The site on the HD domain protein posed a problem of mixed chemistry. Its helices displayed leucine, isoleucine and phenylalanine side chains close to acidic and basic ones, and loops extended the surface. A binder had to cover nonpolar ground while paying for any polar groups it cut off from water.

The effects on binding described here were plausible forecasts, with structures and outcomes alike computed rather than measured.

Target sequence: MTNTSTLLEKALQIATDAHLYQVDKAGVPYIFHPIRVSNRCSTDDERIVALLHDTIEDTEVTAEYLLMEGFPRNIVDAILSVTRNEDENYEDFIKRSRLNPIGRQVKLHDLEDNMDITRLNELTEKDLYRLNKYIKAYKYLKE

The starting design was a 64-residue minibinder with two helices: GAEEMKRLLMDSFRGVLNAMRATFKSGLSQETKSAIVRALFEVLKILADISGKNVDEDARRKNQ

Structure prediction before any mutation:
Amino acid sequence: MTNTSTLLEKALQIATDAHLYQVDKAGVPYIFHPIRVSNRCSTDDERIVALLHDTIEDTEVTAEYLLMEGFPRNIVDAILSVTRNEDENYEDFIKRSRLNPIGRQVKLHDLEDNMDITRLNELTEKDLYRLNKYIKAYKYLKE
Amino acid sequence: GAEEMKRLLMDSFRGVLNAMRATFKSGLSQETKSAIVRALFEVLKILADISGKNVDEDARRKNQ
Repeated sequence: MTNTSTLLEKALQIATDAHLYQVDKAGVPYIFHPIRVSNRCSTDDERIVALLHDTIEDTEVTAEYLLMEGFPRNIVDAILSVTRNEDENYEDFIKRSRLNPIGRQVKLHDLEDNMDITRLNELTEKDLYRLNKYIKAYKYLKE
Repeated sequence: GAEEMKRLLMDSFRGVLNAMRATFKSGLSQETKSAIVRALFEVLKILADISGKNVDEDARRKNQ
């Protein structure tokens, strides 16, 4: 049985490979976002979920693949809890993520990273819309 | 500047990824592989932190 330390290392390997060529708005490697989110987390389970939290949504990684790699069901469920379904509106997505204790904490830290305006060159109207949406979600998740 | 910092971050990330791949393919013990991967993860944490701070500093300097 793979222990949590080994799973954290495997999560890092999967996340770095999956996000290999992706960049953020500033043109730096996208993987630094999951790493920053993971650094905010308090438990290794949360850190694993944080590293993988965008892999199902943004890459070819699947829940089935993660299960086959040895990640426990509760970890995969937490990743799914923070993966938005295709026809799910944002408010329902946030409500669903709140129900998973690991997913809730990871989503809070994800929003903290996404709301860090110090990484933006300027605030566009699109940025303002996203920030207001993120603030509302953050406050709801903190309740 | 910002462009040089982006290039350094990308080159450093690729170096870490290459080191991780070499570690996994090696004949080293699992304990040694884990130690090396943990060290490489600490490097990635530093790089991630630098990416946030350097964007902030560049913006403040340009606005002076």

Each mutant was built on the current lead, the best design up to that point, and compared with it. All changes were made in the binder.

## Mutant 1: positions 6 and 20

Tryptophan was put in place of both Lys6 and Met20 on the first helix. Lys6 had touched target Ala26 and Val28, with a hydrogen bond to the Ala26 backbone, and Met20 had rested on target Leu12. Once the changes were made, the binder was predicted to grip more loosely than the starting design. No reliable bound arrangement emerged. The large rings may have been hard to fit, but neither could be blamed alone.

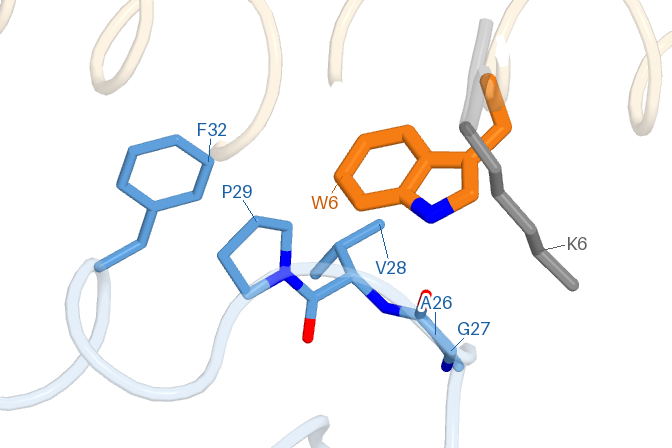
Tryptophan (orange) in place of Lys6 (gray), with the mutant laid onto the earlier pose near target Ala26, Val28 and Pro29 (blue). The close-ups each come from a single predicted structure, whose polar contacts are dashed; the discussion ignores those that don't recur across predictions.

## Mutant 2: position 20

Glutamine went in place of Met20, the neighbor of target Leu12. Carrying this change, the binder was impaired in predicted binding, and the starting design remained the lead. The mutant could not be placed on the target with confidence. Glutamine is close to methionine in size, so the likely difficulty was a polar amide facing a nonpolar patch.

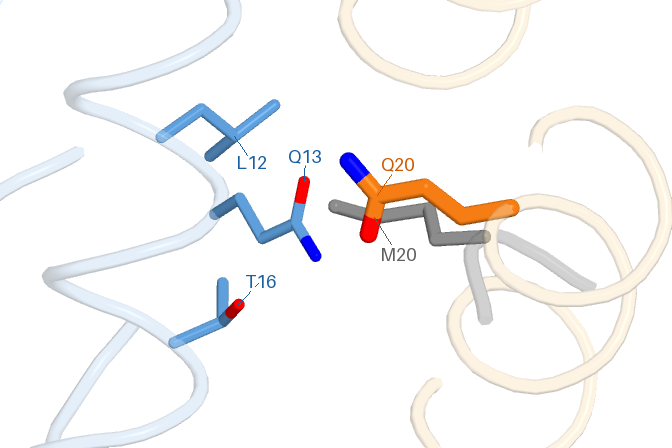
Glutamine in place of Met20, near target Leu12, Gln13 and Thr16.

## Mutant 3: position 17

Arginine was put in place of Leu17, a first-helix residue that had leaned on target Leu20. According to the structural model, this greatly increased binding, and the mutant became the current lead.

Arg17 kept that contact, reached target Thr16 and formed a salt bridge with target Asp17. The binder shifted, bringing its Met20 against target Thr16 and taking its Phe41 off target Ile35. Arginine probably suited this boundary because its carbon stem could cover nonpolar surface while its charged tip met the acid.

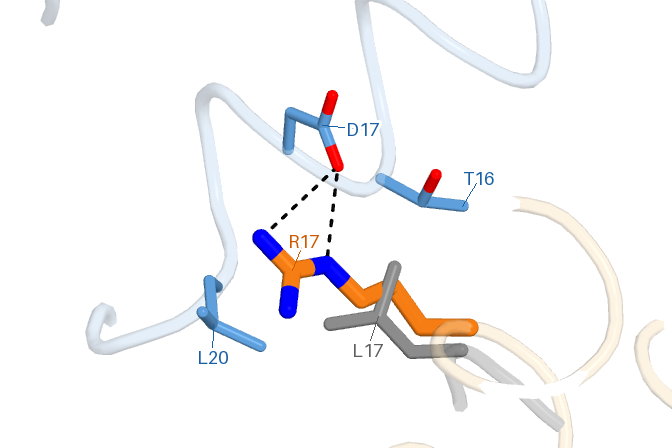
Arginine in place of Leu17, with target Thr16, Asp17 and Leu20.

## Mutant 4: positions 54 and 56

The second helix received phenylalanine in place of Asn54 and lysine in place of Asp56. The old residues had only grazed target Leu120 and Asn121, respectively. In this mutant, the modelled bond with the target was stronger than in the current lead, and both changes were carried forward.

Phe54 settled on target Val28, while Lys56 lay along target Thr118 and Arg119 and formed a salt bridge with Asp116. The binder shifted again: its Val55 gained target Ala26 and Val28, though its Ser51 lost a hydrogen bond to target Arg36. Either the added nonpolar cover or the charge reversal could have supplied the gain.

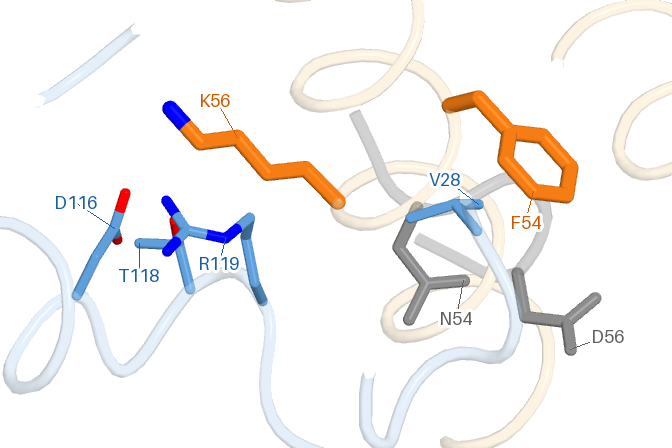
Lysine in place of Asp56 and phenylalanine in place of Asn54, with the old binder laid onto the new pose beside target Val28, Asp116, Thr118 and Arg119.

## Mutant 5: positions 17 and 56

Isoleucine went in place of Arg17 and alanine in place of Lys56, the partners of target Asp17 and Asp116. The computed outcome was a large loss of binding, and the lead stood. Ile17 still touched target Thr16 and Leu20, and Ala56 still touched target Thr118, but both salt bridges were gone. This suggested that nonpolar contact could not replace the charge pairs, although their separate shares were unknown.

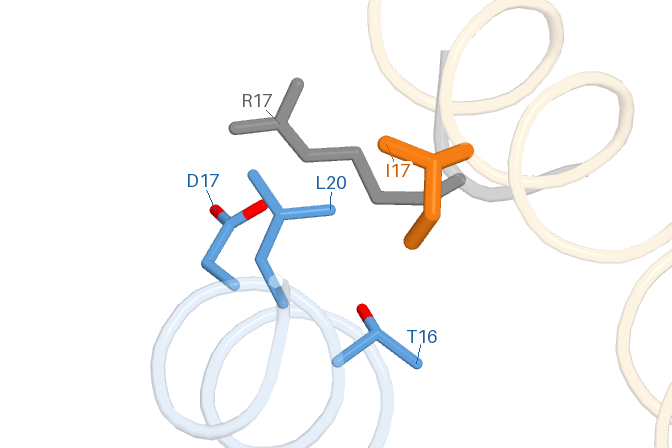
Isoleucine in place of Arg17, with target Thr16, Asp17 and Leu20.

## Mutant 6: positions 6 and 14

Tyrosine was put in place of both Lys6 and Arg14 on the first helix. Lys6 had skimmed the target loop from Ala26 to Val28, and Arg14 had touched target Leu20 and Tyr21, hydrogen bonding to the Leu20 backbone. With these changes, the binder was expected to hold more loosely than the current lead, and neither was kept.

Tyr6 met target Val28, and Tyr14 retained its neighbors without the hydrogen bond. Binder Phe54 lost target Val28, so competition for that surface may have contributed.

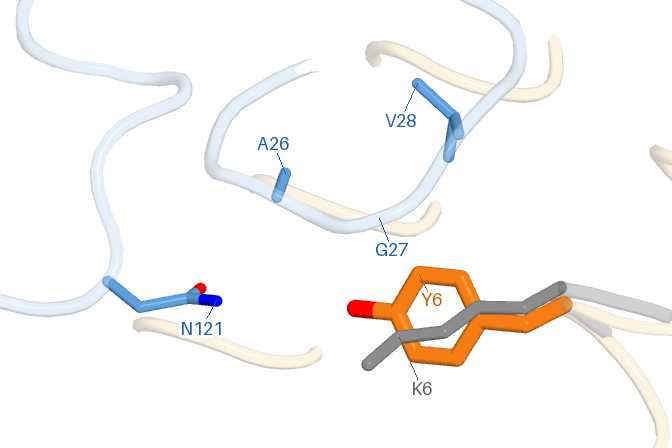
Tyrosine in place of Lys6, near target Ala26, Gly27, Val28 and Asn121.

## Mutant 7: position 25

Alanine went in place of Lys25, a first-helix residue with no lasting target contact. Carrying it, the binder was essentially unchanged in predicted binding, and the lead stayed. Ala25 also stood clear of the target, which probably explained the indifference.

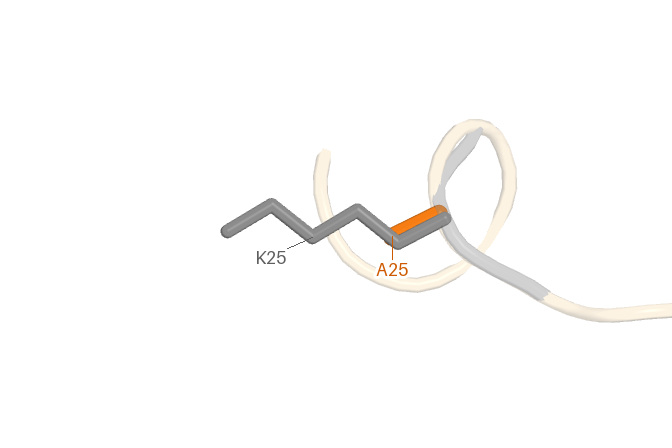
Alanine in place of Lys25, with no target residue close enough to draw.

## Mutant 8: positions 37 and 47

The second helix took histidine in place of Val37, which had touched target Glu9, and glutamate in place of Leu47, which had touched target Phe32. In the model, the pair sharply decreased binding and was set aside. The bound arrangement was too uncertain to read. A carboxylate against an aromatic face was a plausible cost, as was crowding by histidine.

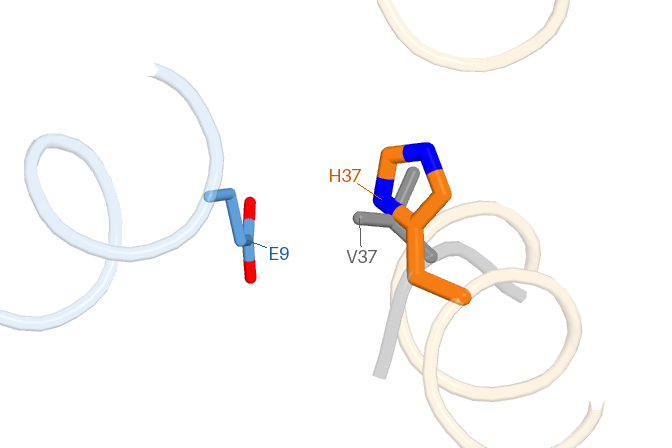
Histidine in place of Val37, with the mutant laid onto the earlier pose beside target Glu9.

## Mutant 9: positions 20 and 34

Valine was put in place of Met20, then touching target Leu12 and Thr16, and tyrosine in place of Ser34, which had hydrogen bonded to target Glu9 from the second helix. In this mutant, the predicted association was about as strong as in the current lead, which was retained.

Val20 touched target Gln13 instead, and Tyr34 lay against target Thr6 and Glu9 without the hydrogen bond. Contacts gained, including binder Phe24 with target Glu9, may have balanced those lost.

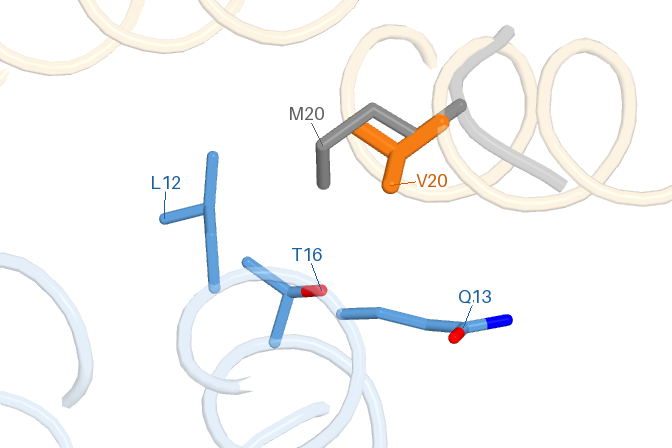
Valine in place of Met20, near target Leu12, Gln13 and Thr16.

## Mutant 10: position 14

Valine went in place of Arg14, which had contacted target Leu20 and Tyr21. The outcome was no real change in computed binding, so arginine stayed. Val14 kept only target Tyr21, which binder Met10 now also reached. The hydrogen bond to the target Leu20 backbone therefore seemed dispensable, and its loss alone was unlikely to explain the double tyrosine result.

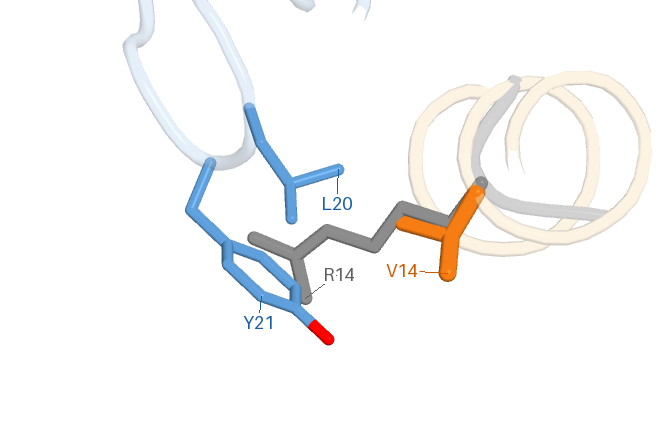
Valine in place of Arg14, with target Leu20 and Tyr21.

## Mutant 11: position 38

Asparagine was put in place of Arg38, which had reached from the second helix to form a salt bridge with target Glu9 and a hydrogen bond with target Ser5. Once this change was made, the predicted grip was looser than the current lead's, and it was dropped.

Asn38 managed only a hydrogen bond to target Glu9. Far along the helix, binder Lys56 also lost its salt bridge with target Asp116. The long, charged arginine may thus have helped to seat the whole helix.

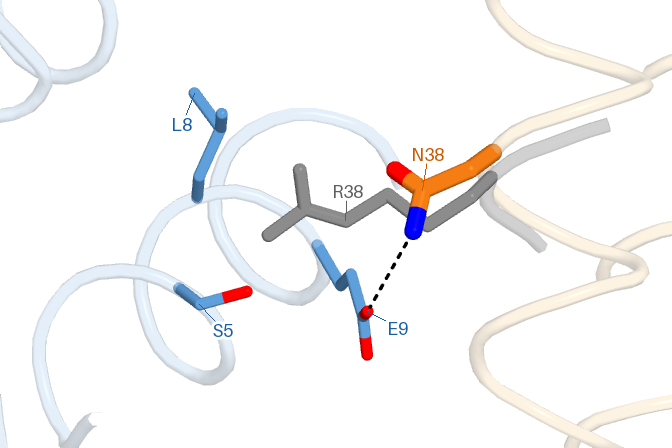
Asparagine in place of Arg38, near target Ser5, Leu8 and Glu9.

## Mutant 12: positions 41 and 48

The middle of the second helix received isoleucine in place of Phe41 and phenylalanine in place of Ala48. Phe41 had nestled among target Leu8, Leu12 and Leu51, and Ala48 against target Phe32 and Ile35. Carrying both, the binder was severely impaired in predicted binding, and the lead held.

No dependable complex was obtained. Isoleucine may have underfilled the leucine cluster, or phenylalanine may have overfilled a tight space, even though both were nonpolar.

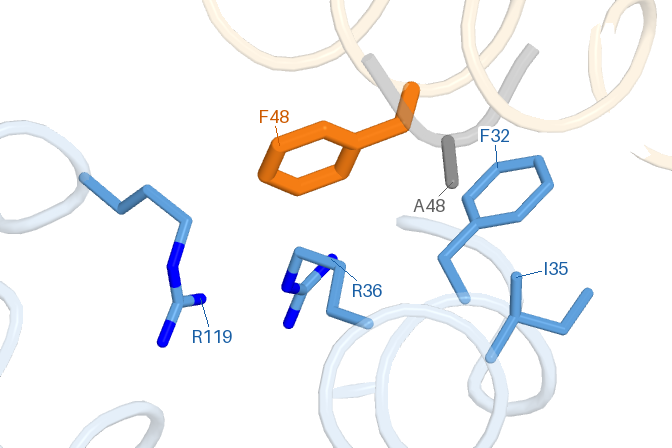
Phenylalanine in place of Ala48, near target Phe32, Ile35, Arg36 and Arg119.

## Mutant 13: positions 54 and 56

Glutamine went in place of Phe54, which had covered target Val28, and serine in place of Lys56, the partner of target Asp116. According to the model, these changes decreased binding, and they were not adopted. Gln54 found no stable partner, while Ser56 hydrogen bonded to the backbone of target Arg119. That bond apparently did not repay the combined loss of ring contact and salt bridge.

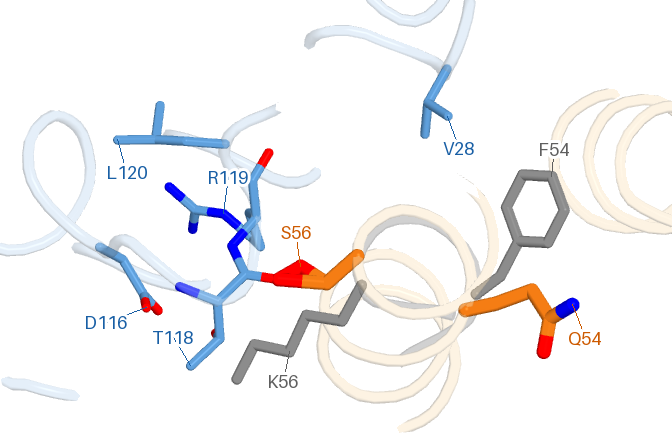
Serine in place of Lys56 and glutamine in place of Phe54, near target Val28, Asp116, Thr118 and Arg119.

## Mutant 14: positions 14 and 17

Valine was put in place of Arg14, beside target Leu20 and Tyr21, and histidine in place of Arg17, the partner of target Asp17. Here the modelled bond with the target was about as strong as in the current lead, which remained in place.

Val14 again touched target Tyr21. His17 covered target Thr16 and Leu20 and hydrogen bonded to Asp17. Since valine alone had been neutral, a hydrogen bond to this acid seemed able to stand in for the salt bridge.

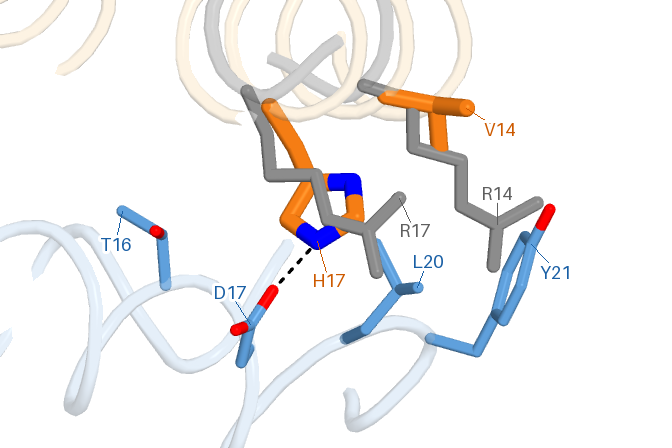
Histidine in place of Arg17 and valine in place of Arg14, with target Thr16, Asp17, Leu20 and Tyr21.

## Mutant 15: position 47

Phenylalanine went in place of Leu47, which had rested on target Phe32. The predicted outcome was a loss of binding, so leucine stayed. Phe47 still met that ring, but binder Lys56 lost target Asp116 and Arg119. The bulkier side chain may have nudged the helix, at a cost that new contacts elsewhere did not cover.

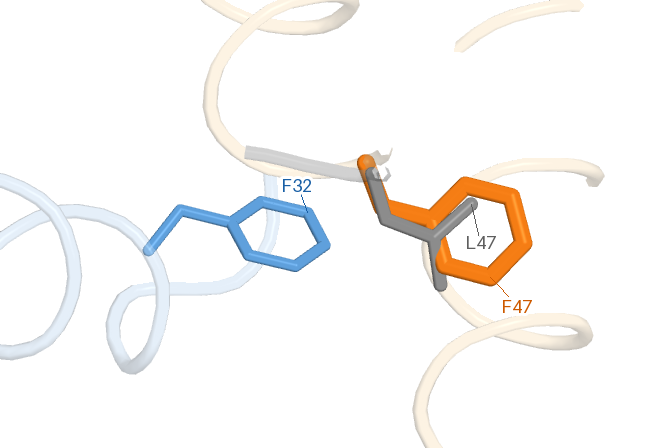
Phenylalanine in place of Leu47, beside target Phe32.

## Mutant 16: positions 20 and 52

Isoleucine was put in place of Met20, which had touched target Leu12 and Thr16, and aspartate in place of Gly52, which had brushed target Arg119 from the second helix. Once both were made, the binder was predicted to grip more tightly, and this mutant became the current lead.

Ile20 lay against target Leu12 and Gln13. Asp52 touched target Arg36 and formed a salt bridge with Arg119, despite the like charge of target Asp116 nearby. The new charge pair, the isoleucine's fit or a steadier helix without glycine could each have helped.

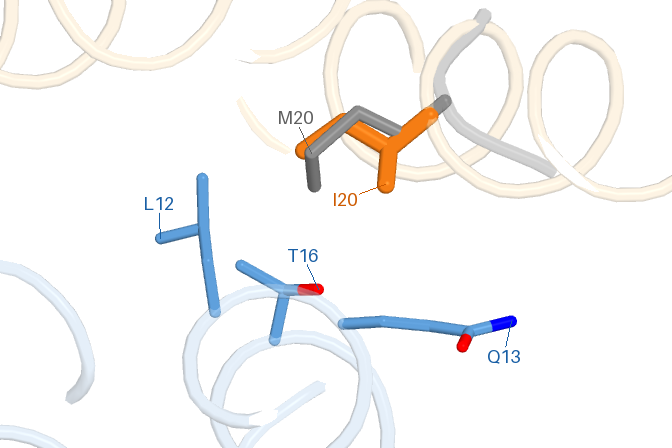
Isoleucine in place of Met20, near target Leu12, Gln13 and Thr16.

## Mutant 17: positions 13 and 35

Tyrosine went in place of Phe13, which had sat on the first helix against target Thr16, Leu20, Pro29 and Ile31, and isoleucine in place of Ala35, on the second helix and clear of the target. Carrying these, the binder was about level with the current lead in predicted binding, and neither was retained.

Tyr13 kept the ring contacts and added hydrogen bonds to the backbone of target Thr16 and Leu20, while Ile35 stayed unengaged. The new bonds perhaps only repaid the cost of taking the hydroxyl out of water.

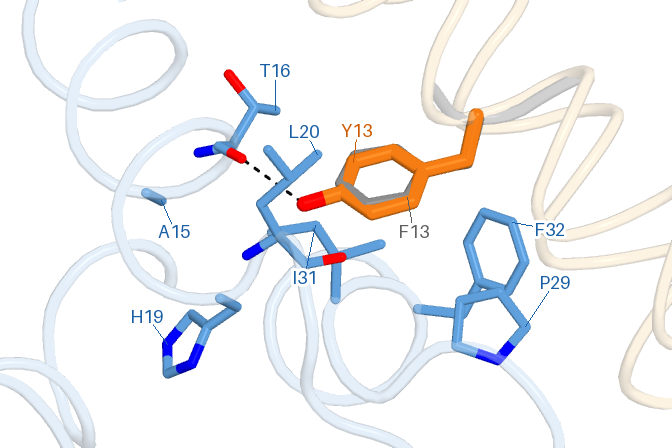
Tyrosine in place of Phe13, among target Thr16, Leu20, Pro29 and Ile31.

## The resulting design

Mutant 16 was the best overall, with a confidently modelled interface and far better predicted binding than the start. It differed from the start by Arg17, Ile20, Asp52, Phe54 and Lys56.

Its sequence was: GAEEMKRLLMDSFRGVRNAIRATFKSGLSQETKSAIVRALFEVLKILADISDKFVKEDARRKNQ

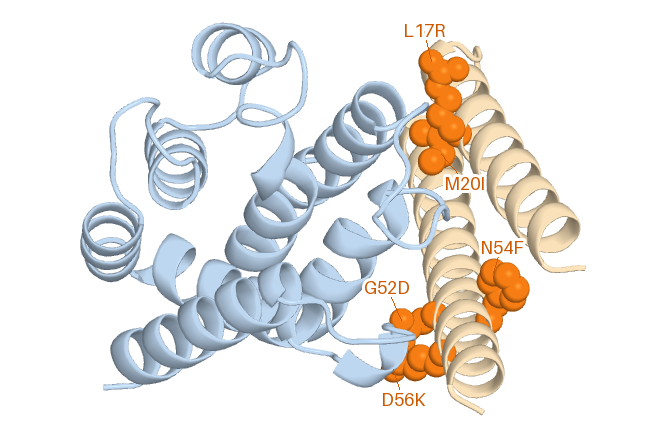
The whole final complex, with the target pale blue, the binder pale orange and side chains that differ from the start as orange spheres.

## What the target wanted

The predictions favored a closely fitted nonpolar center. Binder position 13 suited an aromatic ring by target Pro29 and Ile31, and position 20 a moderate nonpolar side chain near target Leu12. Binder Phe41 covered the target's leucine cluster, while binder Leu47 and the small Ala48 met target Phe32.

Around that center, they favored partners for the target's charges. The clearest cases were arginine at binder position 17 for target Asp17, with histidine a likely alternative, and arginine at 38 for target Glu9. Lysine at 56 for target Asp116, aspartate at 52 for target Arg119 and phenylalanine at 54 for target Val28 were supported only as parts of paired changes. Binder positions 14, 25 and 35 appeared more tolerant.

The predictions disfavored a polar amide at binder position 20, a larger ring at 47 and a short neutral residue at 38. The largest computed losses came from paired changes that removed the salt bridges at 17 and 56, put polar groups at 37 and 47, or redistributed bulk between 41 and 48.